# A minibinder against the putative N-acetyltransferase YvbK

Target, YvbK from Planctomycetota: MTITTLMQYTIKLISHTQAPLDLLLEADPSVEKINAYLPHSHCYAAITSINQICGLYVLTPHSSNTIELMNLAVYPDHQKQGIGTTLLKHAIQTARSRHYHTLTLGTGIFGYQLPFYQSLGFTPTYSIPNYFLNHYSKIIYESGKQHHHMTCLSYSLE

Starting binder, 63 residues: MPMVSDRVYRTFEELMRLSQRVVFEGDEEAEERVDEILESLSPRDLRQIKRLHDIMHGRGIYP

The site ran from the target's strand and turn at Pro61–Thr66 to its Tyr126–Tyr131 stretch. The binder's N-terminus and first helix lay along it, while its third helix reached the target's Ala36, His62 and Ile128. All structures, and all gains and losses in binding, were computational estimates rather than measurements. Each round modified the baseline, the best design so far.

## The helices and terminal loops

Round 1 changed aspartate 6 to tyrosine, arginine 17 to leucine and arginine 59 to serine: predicted binding deteriorated. The variant could not be placed reliably. The binder's Asp6 had hydrogen-bonded to the target's Ser63, Ser64 and Asn65, a polar turn that may not accommodate a bulky ring.

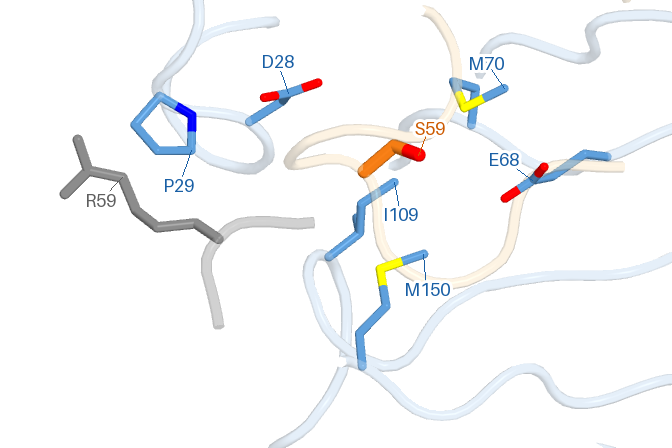
Arginine 59 to serine, overlaid on the baseline pose near target Asp28, Glu68 and Met70, with the old side chain gray, the new orange and the target blue. Dashes in these pictures mark polar contacts in a single prediction; the discussion ignores those that don't recur across predictions.

Following tyrosine 9 to serine, histidine 53 to tyrosine and aspartate 54 to glutamine in round 2, the modelled complex showed impaired binding. Its arrangement was uncertain, but serine would probably leave a gap where the binder's Tyr9 had rested against the target's His62, Ser63 and Thr66.

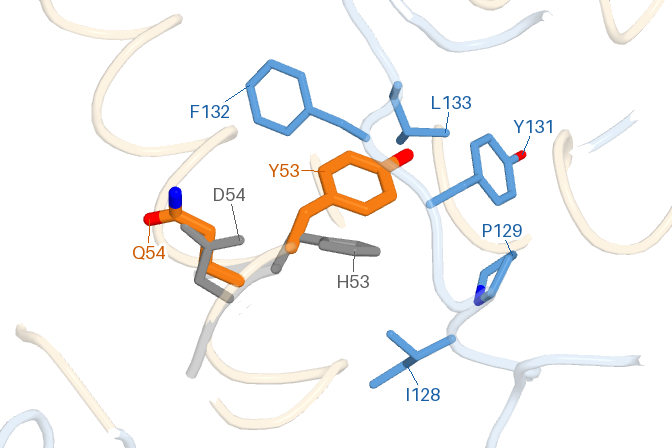
Histidine 53 to tyrosine and aspartate 54 to glutamine, overlaid on the baseline pose near target Ile128, Pro129 and Phe132.

In round 3, leucine 38 to aspartate with leucine 52 to alanine was predicted to weaken binding. No dependable pose emerged. The leucines had grazed the target's Leu133 and leaned on its His62, respectively, so hydrophobic packing may have suffered.

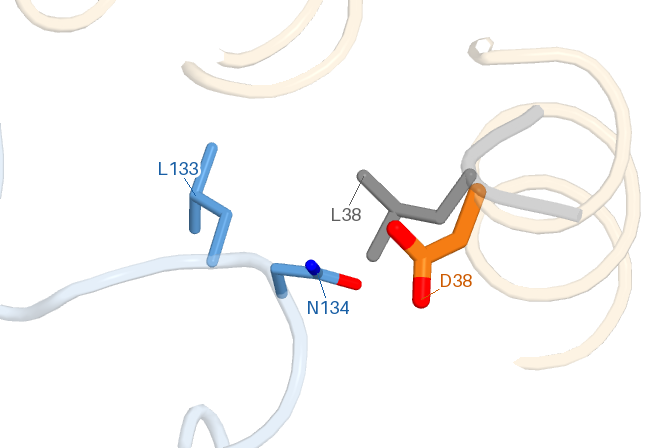
Leucine 38 to aspartate, overlaid on the baseline pose near target Leu133 and Asn134.

Round 4 changed methionine 1 to leucine, aspartate 6 to serine and leucine 15 to arginine: computed binding fell. The complex was unresolved, though serine would lack the charge and reach that the binder's Asp6 had offered the target's Ser63–Asn65 turn.

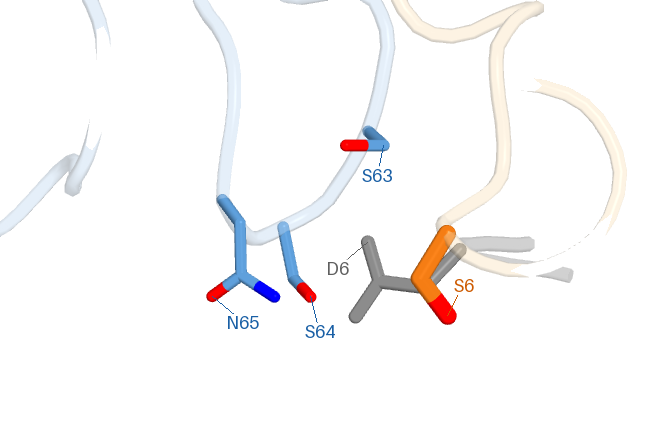
Aspartate 6 to serine, overlaid on the baseline pose beside target Ser63, Ser64 and Asn65.

After glutamate 31 to valine and lysine 50 to phenylalanine in round 5, the model showed poorer binding. Placement was unreliable, and the old contacts offered no explanation: the glutamate had no steady partner, and the lysine only brushed the target's Phe132 and Asn134.

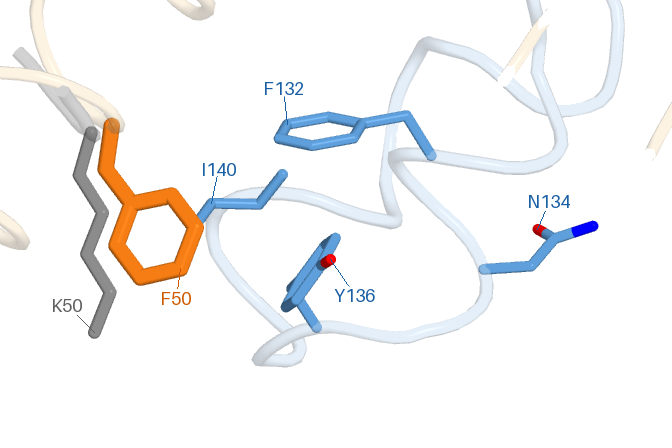
Lysine 50 to phenylalanine near target Phe132, Asn134 and Tyr136.

In round 6, methionine 3 to leucine, glutamate 13 to tyrosine and arginine 59 to methionine were predicted to weaken binding. No trustworthy structure resulted. The binder's Met3 had covered the target's Pro61–Ser63, and its Glu13 had hydrogen-bonded to the target's Tyr126; either interaction may have been disturbed.

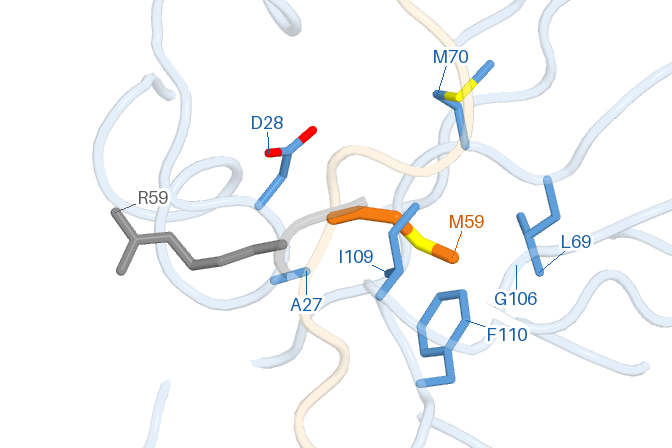
Arginine 59 to methionine, overlaid on the baseline pose near target Asp28, Met70 and Ile109.

Round 7 changed methionine 1 to asparagine, aspartate 6 to threonine and lysine 50 to isoleucine: predicted binding declined. The pose was again uncertain. Every replacement of the binder's Asp6 had removed its carboxylate, suggesting that the target's turn favored this hydrogen-bond acceptor, although none was tested alone.

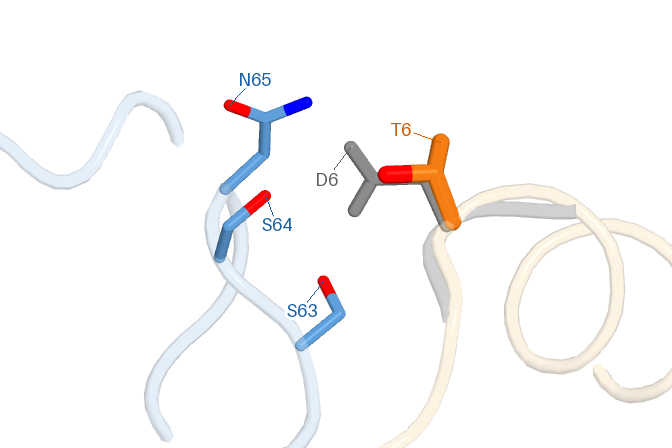
Aspartate 6 to threonine, overlaid on the baseline pose beside target Ser63, Ser64 and Asn65.

## The target's strands and the binder's tail

Following tyrosine 9 to tryptophan, methionine 56 to arginine and proline 63 to isoleucine in round 8, the modelled complex showed greatly improved binding. All were carried forward.

The binder's Trp9 preserved the tyrosine's packing and added a hydrogen bond to the target's Thr66. In the third helix, Arg56 lay against the target's His62 and Ile128 as methionine had, but its charged tip also formed a salt bridge with Glu68 and a hydrogen bond to Tyr126. The terminal isoleucine met the target's Gly84 and Tyr117, whereas proline had only skimmed Gln146. The pose shifted too, bringing the binder's Ile61 onto the target's Leu69 and Leu72, so no single substitution could take the credit.

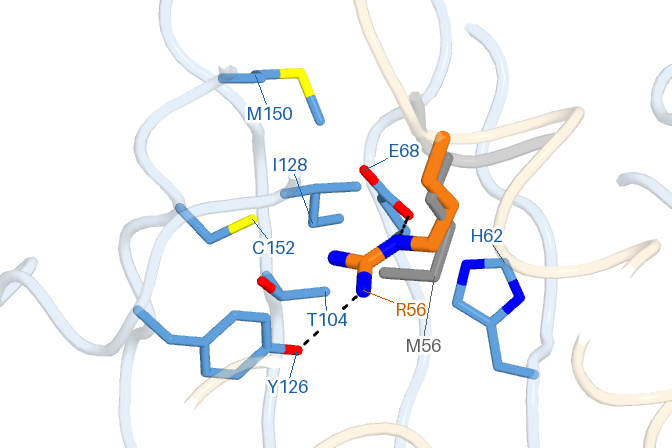
Methionine 56 to arginine among target His62, Glu68, Tyr126 and Ile128.

In round 9, leucine 15 to asparagine with isoleucine 49 to alanine was predicted to weaken binding sharply. The variant had no reliable pose. Both original side chains had touched the target's Phe132, the leucine only lightly, and polar or smaller replacements probably suited that ring, or the binder's core, less well.

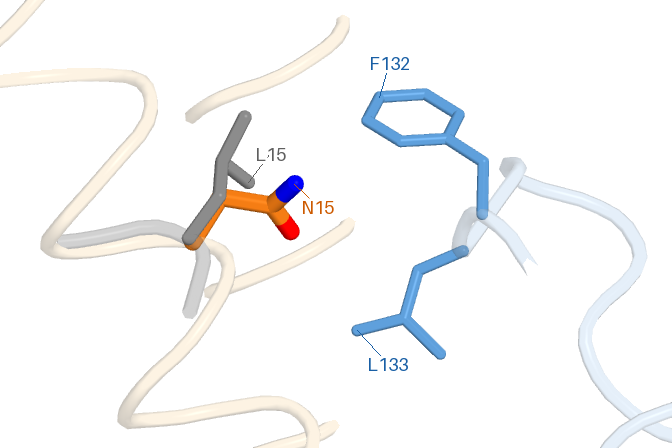
Leucine 15 to asparagine, overlaid on the baseline pose near target Phe132 and Leu133.

Round 10 changed methionine 16 to leucine, isoleucine 61 to valine and tyrosine 62 to aspartate: computed binding deteriorated greatly. No convincing complex formed. The methionine had packed against the target's Tyr126 and Ile128, the isoleucine against Leu69 and Leu72, and the tyrosine against Ala27, so several nonpolar contacts were at risk together.

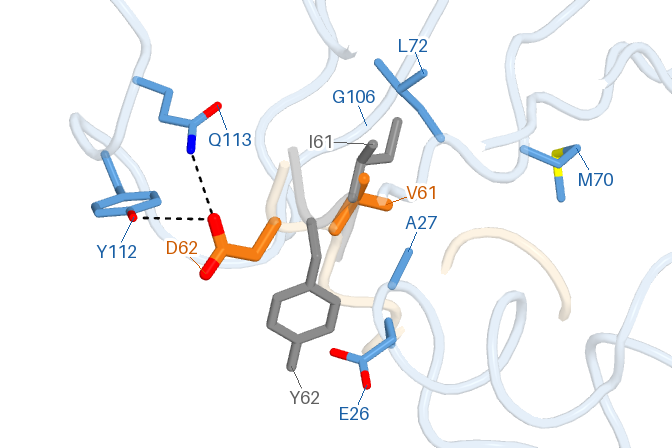
Isoleucine 61 to valine and tyrosine 62 to aspartate near target Ala27, Met70 and Leu72.

After glutamate 13 to isoleucine, isoleucine 49 to valine and arginine 56 to glutamine in round 11, the model showed severely impaired binding. The binder's Ile13 still touched the target's Tyr126 but could not hydrogen-bond to it, and Val49 lost hold of the target's Phe132. Neutral Gln56 hydrogen-bonded to the target's His62 and Glu68, but gave up the salt bridge and the bond to Tyr126.

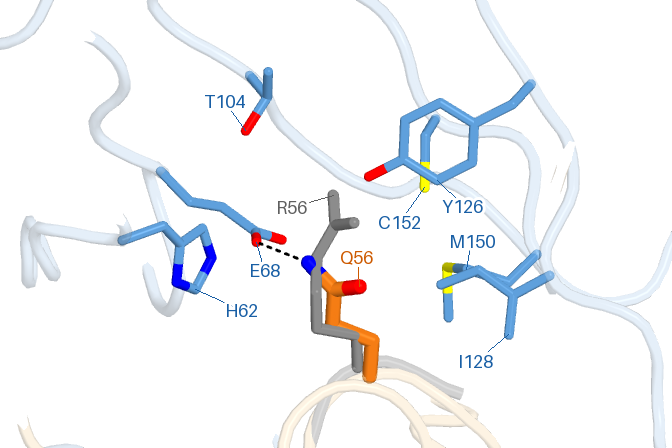
Arginine 56 to glutamine among target His62, Glu68 and Tyr126.

In round 12, methionine 1 to serine, glutamate 31 to glutamine and arginine 56 to lysine were predicted to weaken binding. The binder's first residue lost its backbone hydrogen bond to the target's Ala36. Lysine kept the salt bridge with the target's Glu68 but engaged neither His62 nor Tyr126, suggesting that charge alone could not replace arginine's broad, flat tip.

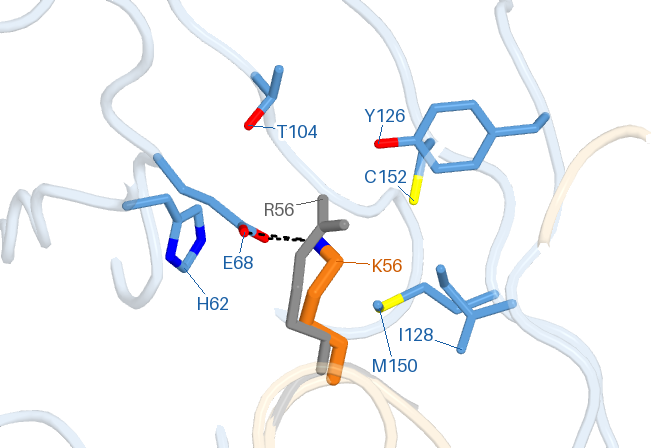
Arginine 56 to lysine among target His62, Glu68 and Tyr126.

## Around the target's Ser127–Leu133 stretch

Round 13 changed glutamine 20 to serine, phenylalanine 24 to methionine and arginine 47 to glutamate: predicted binding improved, and this became the baseline. Serine gave up glutamine's hydrogen bond to the target's Ser127 backbone, methionine replaced phenylalanine against the target's His149, and position 47 remained without a steady partner. The binder's Val23 gained contact with the target's Pro129, perhaps through a closer fit, but the contacts did not clearly explain the gain.

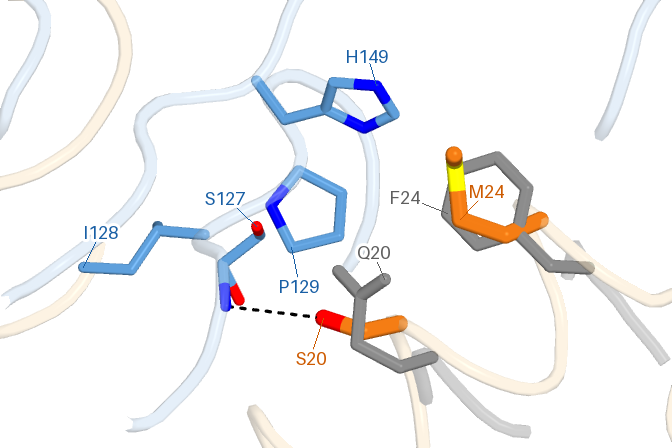
Glutamine 20 to serine and phenylalanine 24 to methionine near target Ser127, Pro129 and His149.

Following aspartate 35 to asparagine and histidine 53 to tyrosine in round 14, the modelled complex showed improved binding, and both were kept. Position 35 had no steady target contact before or after. Histidine had hydrogen-bonded to the target's Pro129 backbone; tyrosine extended that bonding along Pro129–Phe132 and nestled against Ile128, Pro129, Phe132 and Leu133. A ring tipped with a hydroxyl plausibly suited this mixture of nonpolar side chains and exposed backbone. The same substitution had accompanied a loss in round 2, where its partners or the earlier pose may have masked a benefit.

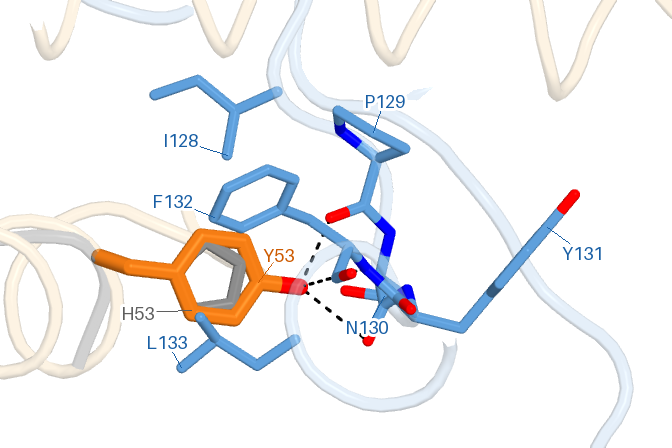
Histidine 53 to tyrosine beside target Ile128, Pro129, Phe132 and Leu133.

## The contacts around the target's His62

In round 15, tryptophan 9 to arginine, methionine 16 to leucine and arginine 56 to proline were predicted to weaken binding greatly. The binder could not be positioned reliably. The tryptophan and the original arginine had both packed against the target's His62; proline could not bridge to Glu68 and may also have distorted the third helix.

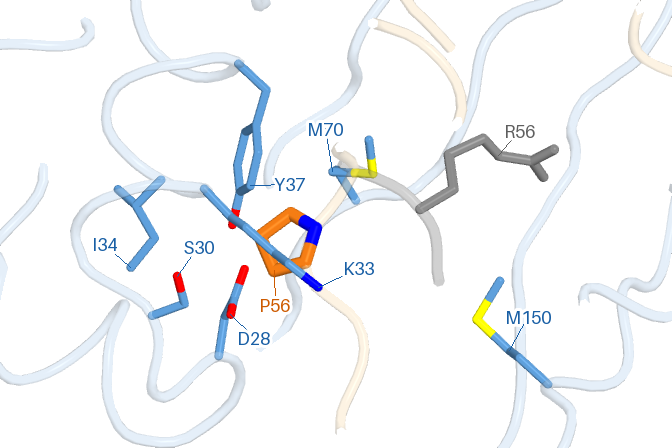
Arginine 56 to proline, overlaid on the baseline pose near target Lys33, Tyr37 and Met70.

Round 16 changed proline 2 to serine and arginine 56 to lysine: computed binding fell steeply. Serine only grazed the target's His40, where proline had packed. Lysine again retained the target's Glu68 while losing His62 and Tyr126, and the binder's Leu46 and Lys50 came away from the target's Tyr136.

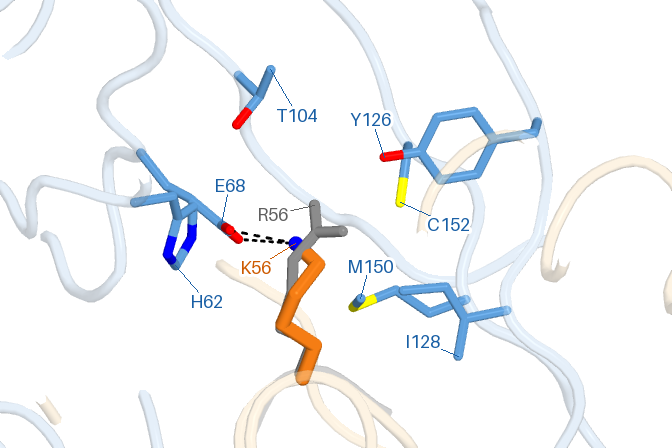
Arginine 56 to lysine near target His62, Glu68, Tyr126 and Ile128.

## The whole interface

The best design came from round 14 and combined the substitutions of rounds 8, 13 and 14. It had a confidently modelled interface and was predicted to bind far better than the start.

Its sequence: MPMVSDRVWRTFEELMRLSSRVVMEGDEEAEERVNEILESLSPRDLEQIKRLYDIRHGRGIYI

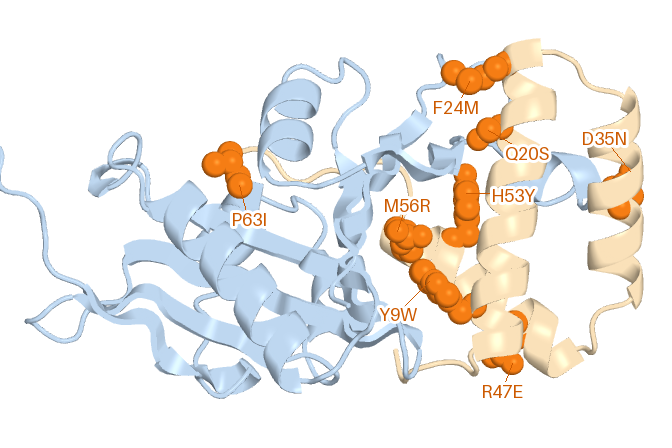
The final complex, with the target pale blue, the binder pale orange and side chains differing from the start as orange spheres.

The predictions favored a binder with arginine at 56 to span the target's His62, Glu68 and Tyr126, tryptophan at 9 against His62–Thr66, and tyrosine at 53 along Ile128–Leu133. They favored keeping the binder's Asp6 and Glu13 as hydrogen-bonding partners for the target's Ser63–Asn65 turn and Tyr126. Hydrophobic side chains suited binder positions 15 and 16 near the target's Phe132, and 61 and 63 against its Leu69, Leu72 and Tyr117.

Although substitutions were always tested in groups, the predictions argued against shrinking the binder's nonpolar contacts at 9, 49, 52 and 61, removing its carboxylates at 6 and 13, or replacing Arg56, even with lysine.